# A nanobody against a Duganella DUF1493 protein

A phenylalanine on a helix marks this site on a DUF1493 family protein from an unclassified Duganella, with acidic residues nearby and a loop running alongside. All structures here are models, and whether a mutation helps or hurts binding is a computed prediction that no measurement has confirmed.

Target sequence, possibly one domain of the protein: MKNYIWNELENFVRKEVGVFPAKILKRDTSLEDDLDVTGDDSDIFMEKFFGHFQVNVGDFDIDRYFSGEGGGLLGMLTKAILLKNAGKPNKIPLTLGMLEKAIVLKIWDTKQIESGI

Starting nanobody: QVQLVESGGGLVQAGGSLRLSCAASGNLSSLGNVGWYRQTPGSQRELVATIYVRNGKFAGNTNYVDSVKGRFTISGDNAKNTVYLQMSSLKPEDTAVYYCNLRQLTGPFLRGEDYWGQGTQVTVSS

The predicted pose of the binder on its target:
Amino acid sequence: MKNYIWNELENFVRKEVGVFPAKILKRDTSLEDDLDVTGDDSDIFMEKFFGHFQVNVGDFDIDRYFSGEGGGLLGMLTKAILLKNAGKPNKIPLTLGMLEKAIVLKIWDTKQIESGI
Amino acid sequence: QVQLVESGGGLVQAGGSLRLSCAASGNLSSLGNVGWYRQTPGSQRELVATIYVRNGKFAGNTNYVDSVKGRFTISGDNAKNTVYLQMSSLKPEDTAVYYCNLRQLTGPFLRGEDYWGQGTQVTVSS
């Protein structure tokens, strides 16, 4: 049986991100680290994702997965300095496998989505 | 910026029904959800049911905690900007304060904002 949801997700990601045809997309491919989805692009991507796949936003917290902007350039610099001095928290990579789980669940449920496969 | 007014709680015998209402004042964002949560003393709030908000309207994608599936129905009335929780086949373990929550992903970087109602008591006698 074909993995219909994965194929639809892969097509969406290639279209929205502009992925080179030769790049292989896997479930462990990260939006930010591997596909350079950052800043305003992460807002646009996630908004289109929720709309296209009709996934209830649930408890989605963009700051958990993407580098944030806090109060413009000055706020970003201040936040970066504070995080460096306090020990930088690790962002959780948002992977294509997590997006696939959200489509299957029809809701972004952080506990279920971040649980191991 | 958004206010939530809950109504419809009360005392009911086991097996009975109640309908909770949550009227939202103000405009809903392009992305979010409305959820009903419940809380008993000494416990954290538990999600009961949620409905998806898209383009400022209730979009019909609903989700439920397993313990209420088949007994509770969440729905929205876009004309009244109101969400309902129809509760049927009520059990004593459904006794709790029920809270309406609006979660909106707004502004730059899709920041989540939560708005809470004051809560409405539901008591199910055995």
């Amino acid at each position: 049986m074909k993995n219909y949801i994965w194929n639809e997700l892969e097509n969406f990601v290639r279209k929205e991100v502009g992925v080179f045809p030769a790049k292989i997309l896997k479930r462990d491919t990260s939006l930010e680290d591997d596909l350079d989805v950052t800043g305003d692009d992460s807002d646009i991507f996630m908004e289109k994702f929720f709309g296209h796949f009709q996934v209830n936003v649930g408890d989605f917290d963009i700051d958990r997965y993407f580098s944030g902007e806090g109060g413009g350039l000055l706020g970003m610099l201040t936040k970066a300095i504070l995080l460096k001095n306090a020990g930088k928290p690790n962002k959780i990579p948002l992977t294509l496998g997590m997006l696939e789980k959200a489509i299957v669940l029809k809701i972004w449920d952080t506990k279920q989505i971040e649980s191991g496969i | 910026q958004v206010q939530l007014v809950e109504s419809g709680g009360g005392l009911v015998q086991a097996g009975g029904s109640l309908r909770l209402s949550c009227a939202a004042s103000g405009n809903l964002s392009s992305l979010g959800n409305v959820g009903w949560y419940r809380q008993t003393p000494g416990s954290q709030r538990e999600l009961v049911a949620t409905i998806y908000v898209r383009n400022g309207k209730f979009a019909g994608n609903t989700n439920y905690v397993d313990s209420v599936k088949g007994r509770f129905t969440i729905s929205g009335d876009n004309a009244k900007n109101t969400v309902y929780l129809q509760m049927s086949s009520l059990k004593p373990e459904d006794t709790a304060v029920y809270y309406c929550n609006l979660r909106q992903l707004t502004g730059p970087f899709l920041r989540g904002e939560d708005y809470w109602g004051q809560g409405t008591q539901v008591t199910v006698s055995s």

Numbering runs sequentially along each chain rather than following an antibody scheme. Initially, the binder's CDR1 lies against target Glu47, Phe50 and Val57, while CDR2 meets Phe50 and the loop from Gln54 to Asn56. CDR3 reaches further along that loop and across to target Asp43, Ile62 and Asp63. Each candidate is made from the best design so far and compared with it.

## CDR3 beside the target's aspartates

F109L comes out far behind in the prediction and is dropped. Binder Phe109 rests against target Asp43 and hydrogen-bonds to it through its own backbone. With leucine, the model finds no reliable placement for the nanobody. Leucine offers the same backbone, so the loss of the flat ring may be what matters.

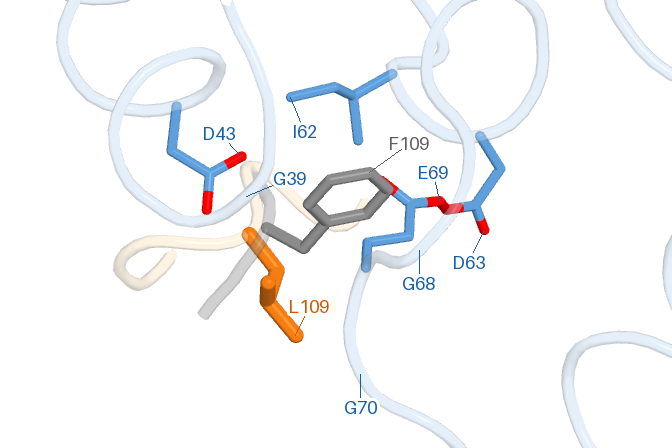
F109L near target Asp43, Ile62 and Asp63, with the old side chain gray, the new one orange and target residues blue. Only one of the repeated predictions is pictured each time, with dashes for its possible hydrogen bonds; some don't hold up in repeat predictions, and the text doesn't count them.

F109H is predicted to be advantageous and becomes the best design so far. Where phenylalanine contacts only target Asp43, histidine hydrogen-bonds to Asp43 and Asp63 and lies against Ile62. It keeps a flat ring while adding nitrogens that can donate hydrogen bonds, which plausibly suits these acidic neighbours.

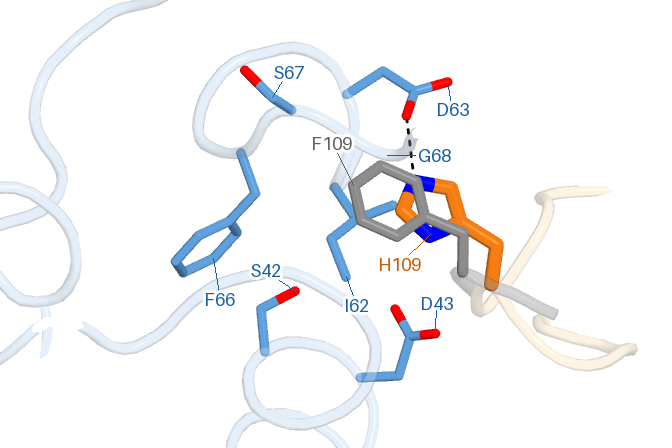
F109H with target Asp43, Ile62 and Asp63.

## CDR1 and CDR2 around target Phe50

With Y52F, the nanobody is less likely to bind, by the model, and tyrosine stays. Binder Tyr52 hydrogen-bonds to the backbone of target Phe50 and covers Gln54, Val55 and Asn56. Phenylalanine, lacking the hydroxyl, touches only Gly51 and Gln54. Binder Asn33 also loses its contacts with target Asn56 and Gly58, and new contacts with Val57 and Gln54 apparently do not make up for the rearrangement.

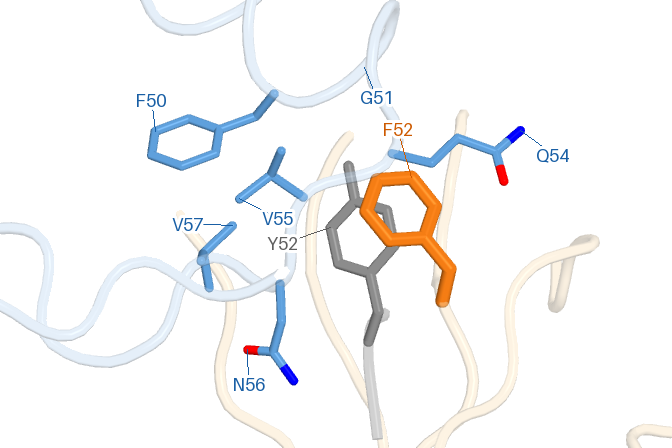
Y52F with target Phe50, Gly51 and the loop from Gln54 to Val57.

L31E is predicted to be severely damaging and is discarded. Binder Leu31 nestles against target Glu47, Phe50 and Val57, whereas the glutamate version yields no trustworthy complex. A carboxylate here would probably be costly to strip of water beside two hydrophobic residues, and Glu47 would repel it.

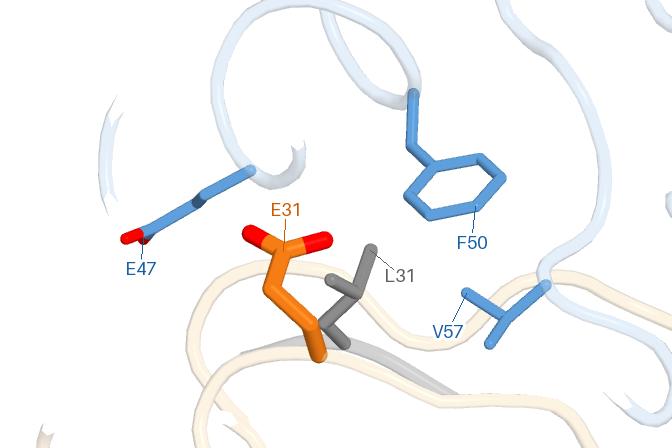
L31E with target Glu47, Phe50 and Val57.

R54Y comes out ahead in the prediction and is carried forward. Binder Arg54 forms a salt bridge with target Glu47, which tyrosine gives up to lie on Gly51. Glycine has no side chain, so it leaves a stretch of helix that a ring can cover closely. That fit may be worth more than an ion pair competing with water.

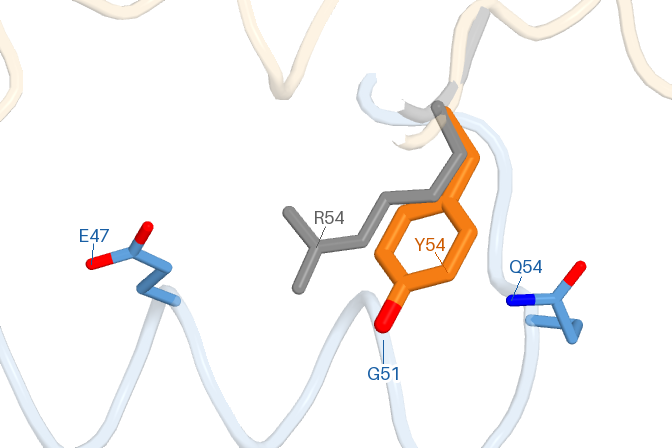
R54Y with target Glu47, Gly51 and Gln54.

Y52K leaves the nanobody much less likely to bind, by the model, and is not kept. In place of binder Tyr52's bond to target Phe50 and its packing from Gln54 to Asn56, there is no dependable docking at all. A flexible, charged chain seems a poor substitute for a broad ring on this uncharged stretch.

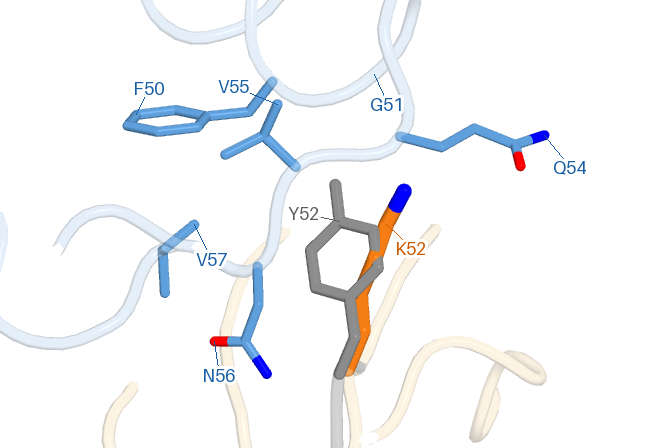
Y52K with target Phe50, Gln54, Val55 and Asn56.

For Y54S, the predicted effect is strongly deleterious, so Tyr54 remains. The binder's ring covers target Gly51, but serine makes no lasting contact, and added packing of binder Asn33 on target Asn56 does not compensate. Arginine and tyrosine both reach the helix, and serine is presumably too short.

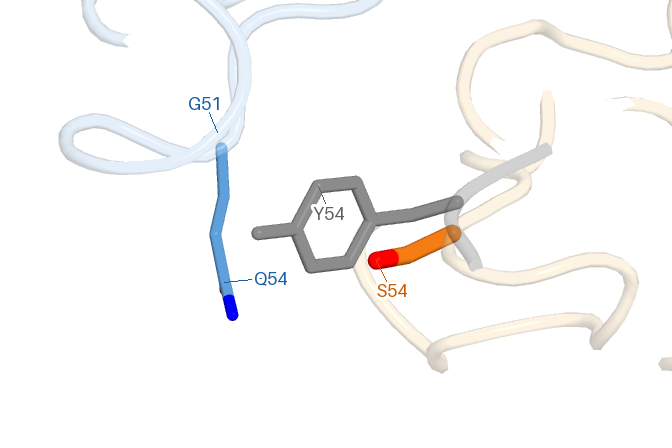
Y54S with target Gly51 and Gln54.

## Hydrophobic contacts at target Val57 and Ile62

G32V+L105W falls behind in the prediction, and neither mutation is kept. Binder Gly32 grazes target Val57, while valine has no consistent contact. At binder position 105, tryptophan meets Val57 just as leucine does. Binder Asn33 loses its hold on target Val57 and Gly58, and binder Thr50 its bond to Asn56, though new contacts form with target Glu47, Gln54 and Val55. Extra bulk may shift the nanobody along the loop, but either mutation could be responsible.

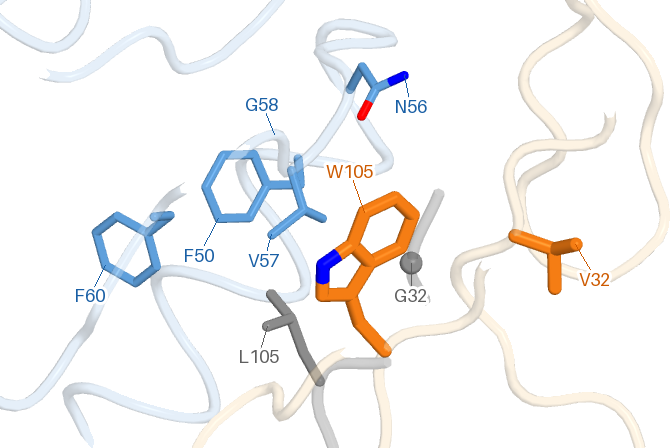
G32V+L105W with target Phe50, Asn56, Val57, Gly58 and Phe60.

L110E is predicted to be highly damaging and is set aside. At this stage binder Leu110 sits against target Met46, Glu47 and Ile62; with glutamate, the model cannot settle on a binding position. As at binder position 31, the likely problem is a negative charge on a hydrophobic patch edged by acids.

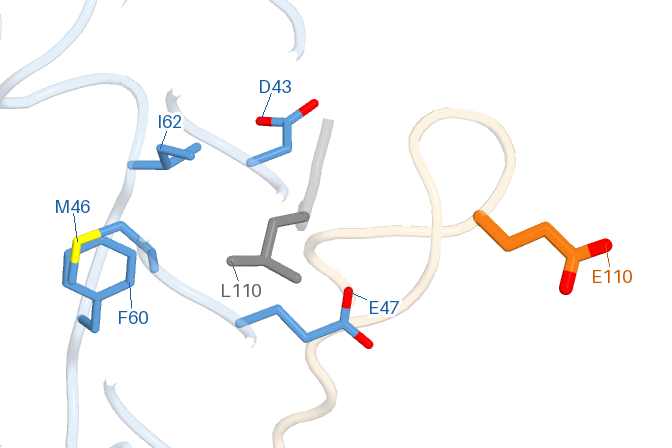
L110E, laid onto the earlier design's pose, with target Asp43, Met46, Glu47 and Ile62.

## The Gln54 to Asn56 stretch and the CDR3 tip

S29G+Y52F makes the nanobody more likely to bind, by the model, and both mutations join the best design so far. Neither serine nor glycine at binder position 29 keeps a contact with the target. Binder Phe52 replaces tyrosine's hydrogen bond to target Phe50 with packing on it and retains Gln54, Val55 and Asn56, while binder Leu110 slips off target Glu47. Y52F alone came out behind earlier, but that design had both Ser29 and Arg54. A more flexible CDR1 or the neighbouring Tyr54 might let the ring settle differently, and neither new mutation can be credited alone.

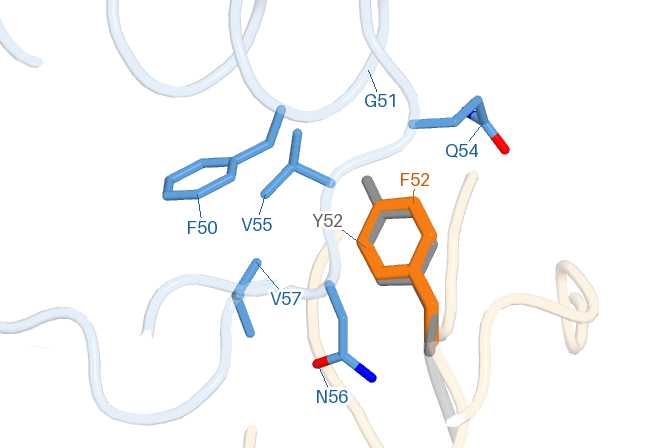
The Y52F mutation with target Phe50, Gln54, Val55 and Asn56.

H109F+G112A is predicted to be neutral and is not adopted. By now binder His109 only brushes target Asp43 and Ile62, so its earlier hydrogen bonds are no longer there to lose. Phenylalanine restores the backbone bond to Asp43, while binder Arg103 loses its bond to target Gly58. Binder position 112 makes no regular contact as glycine or alanine.

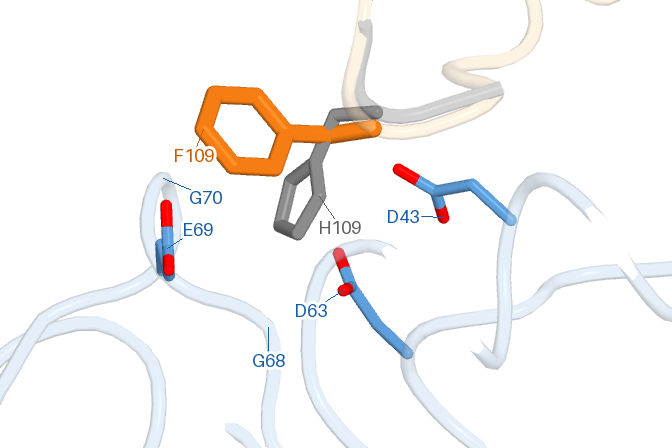
The H109F mutation with target Asp43, Asp63, Gly68 and Glu69.

With F52N, the design drops far behind in the prediction, and Phe52 stays. The binder's ring spans target Phe50 through Gln54, Val55 and Asn56. Asparagine hydrogen-bonds to the Gln54 backbone and to Asn56, which it also packs against, but leaves Phe50 and Val55 uncovered. Binder Asn61 loses its bond to target Lys106, while small gains appear elsewhere. The new polar contacts apparently cannot replace the ring's surface.

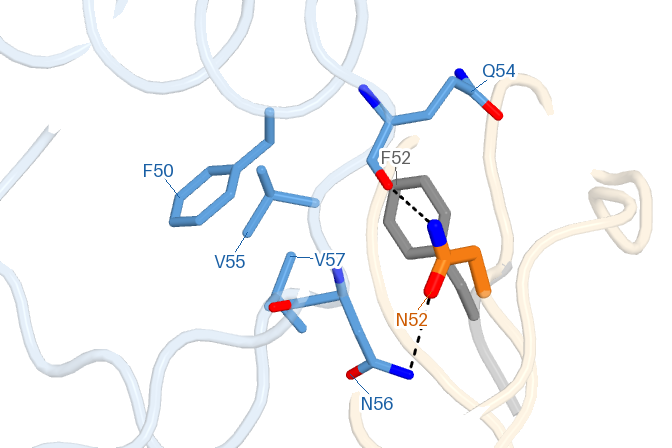
F52N with target Phe50, Gln54, Val55 and Asn56.

## Binder positions at the margins

G112A on its own is predicted to be tolerated, with no gain, so glycine stays. Neither residue holds a contact with the target, and the added methyl group seems to matter little. This suggests that it was not masking a large effect of H109F in the earlier pair.

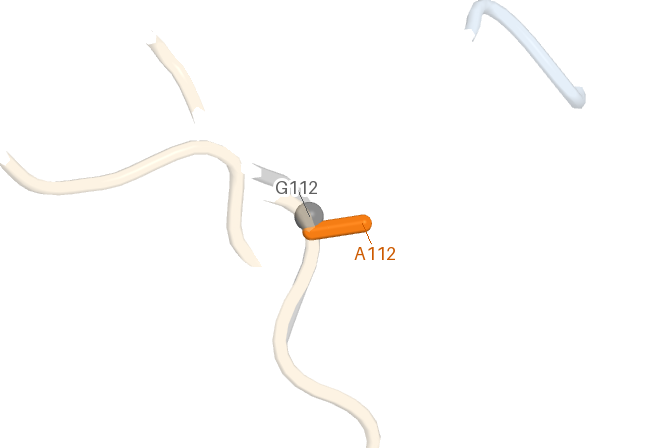
G112A, with no target residue close enough to be drawn.

I51T comes out level in the prediction and is not carried forward. Isoleucine and threonine at this binder position both just skim target Asn56. Both branch next to the backbone, which may preserve the local shape of CDR2.

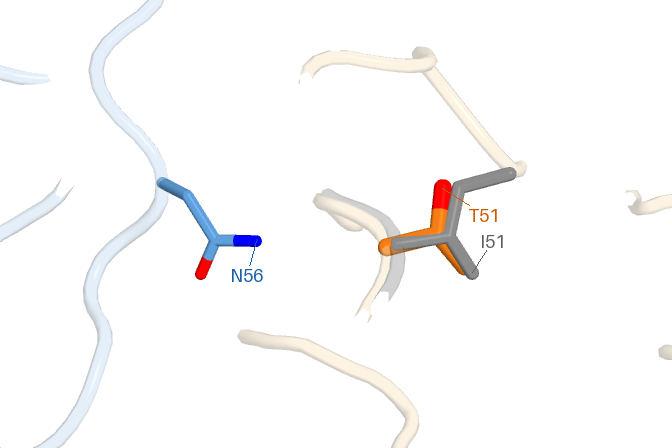
I51T with target Asn56.

Under G107P, the nanobody is about as likely to bind as before, by the model, and Gly107 is retained. Neither residue engages the target, although binder His109 gains a contact with target Gly68. Proline restricts the backbone, and CDR3 appears to accommodate that without benefit.

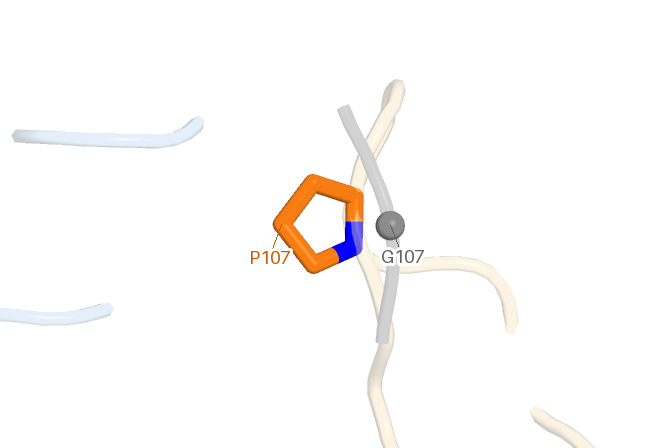
G107P, with no target residue close enough to be drawn.

## Side-chain shape along the interface

F52L is predicted to be deleterious and is dropped. Leucine keeps binder Phe52's contacts with target Gln54, Val55 and Asn56 but misses Phe50, and binder Asn61 gains packing on Gln54. The penalty is milder than for asparagine, which suggests that hydrophobicity does part of the job and a ring's reach does the rest.

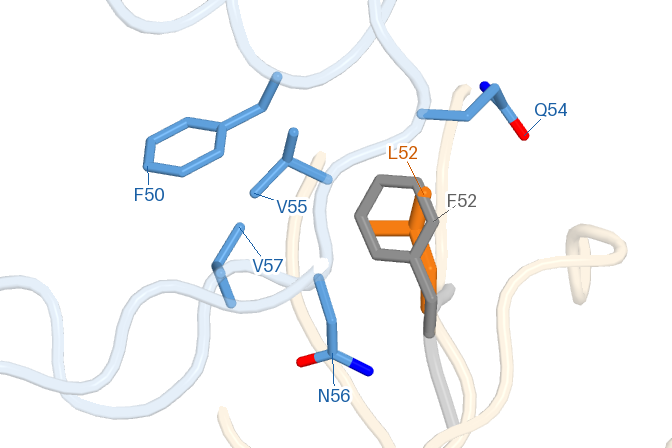
F52L with target Phe50, Gln54, Val55 and Asn56.

V34M+H109F comes out behind in the prediction, leaving the best design so far unchanged. Binder position 34 has no sustained target contact with either residue. Phenylalanine trades His109's light touch on target Asp43 and Ile62 for a backbone bond to Asp43 and packing on Gly68. These contacts do not explain the loss. Since H109F was neutral alongside G112A, methionine may be disturbing the nanobody itself, but V34M is not tested alone.

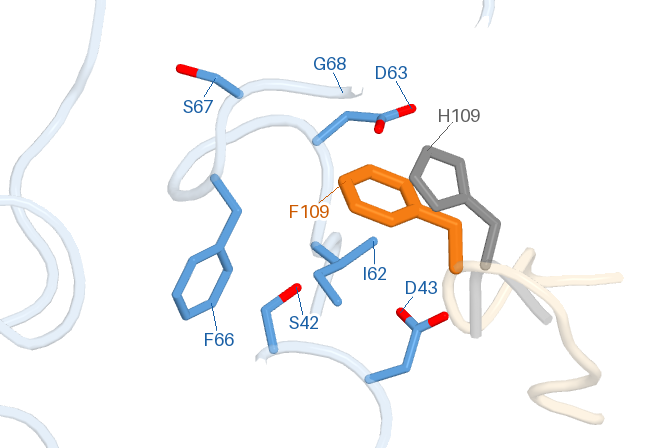
The H109F mutation with target Asp43, Ile62, Asp63 and Gly68.

L105I makes the nanobody less likely to bind, by the model, so Leu105 stays. Both side chains rest on target Val57, and binder Arg103 even adds a bond to the Asp59 backbone. The contacts give no clear reason, though isoleucine's branching near the backbone may fit CDR3 less well.

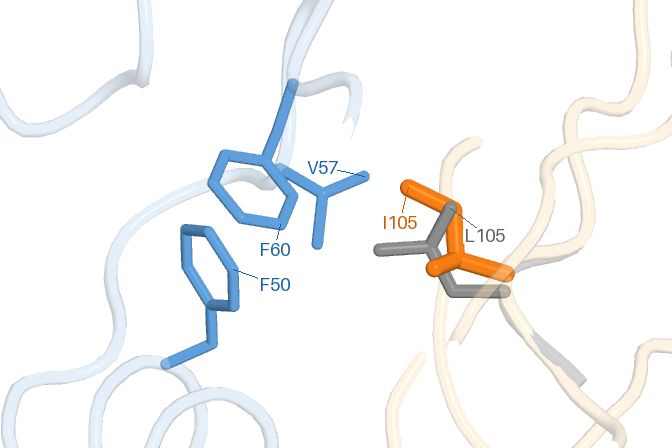
L105I with target Phe50, Val57 and Phe60.

## What this target wants from a binder

The best design overall carries S29G+Y52F+R54Y+F109H. It comes out far ahead of the starting nanobody in the prediction, with a confidently modelled interface.

Final nanobody: QVQLVESGGGLVQAGGSLRLSCAASGNLGSLGNVGWYRQTPGSQRELVATIFVYNGKFAGNTNYVDSVKGRFTISGDNAKNTVYLQMSSLKPEDTAVYYCNLRQLTGPHLRGEDYWGQGTQVTVSS

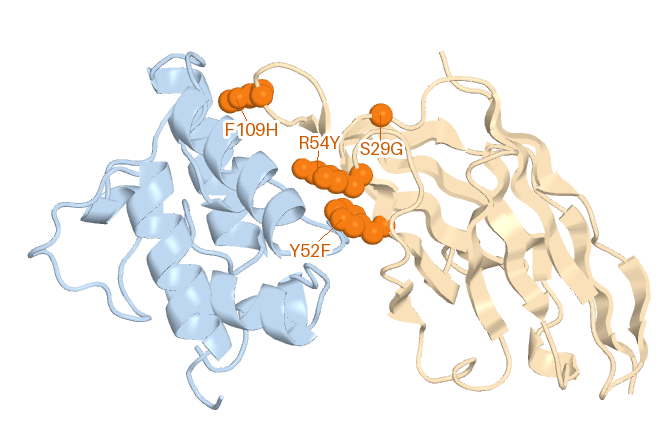
The whole final complex, with the target pale blue, the binder pale orange and side chains that differ from the start as orange spheres.

The predictions favor aromatic rings in the binder's CDR2. Position 52 covers target Phe50 and Gln54 to Asn56, with phenylalanine favored in the company of Gly29 and Tyr54, and Tyr54 itself lies over target Gly51. They also favor leucines at binder position 31 against target Phe50 and Val57, at 105 against Val57, and at 110 against Met46 and Ile62. Position 109 appears to prefer a ring, although histidine's early advantage over phenylalanine is uncertain in the final design.

Around these side chains, binder Asn33, Thr50, Asn61 and Arg103 hydrogen-bond to the target's loops, largely through the target backbone, and binder Asn63 rests on target Ile107. None of these is mutated, so their importance is inferred from contacts alone. Binder positions 51, 107 and 112 tolerate the mutations tried.

The predictions argue most strongly against glutamate at binder position 31 or 110, lysine or asparagine at 52, serine at 54 and leucine at 109. Even conservative swaps, such as leucine at 52 or isoleucine at 105, carry a predicted cost, so shape appears to matter as well as hydrophobicity.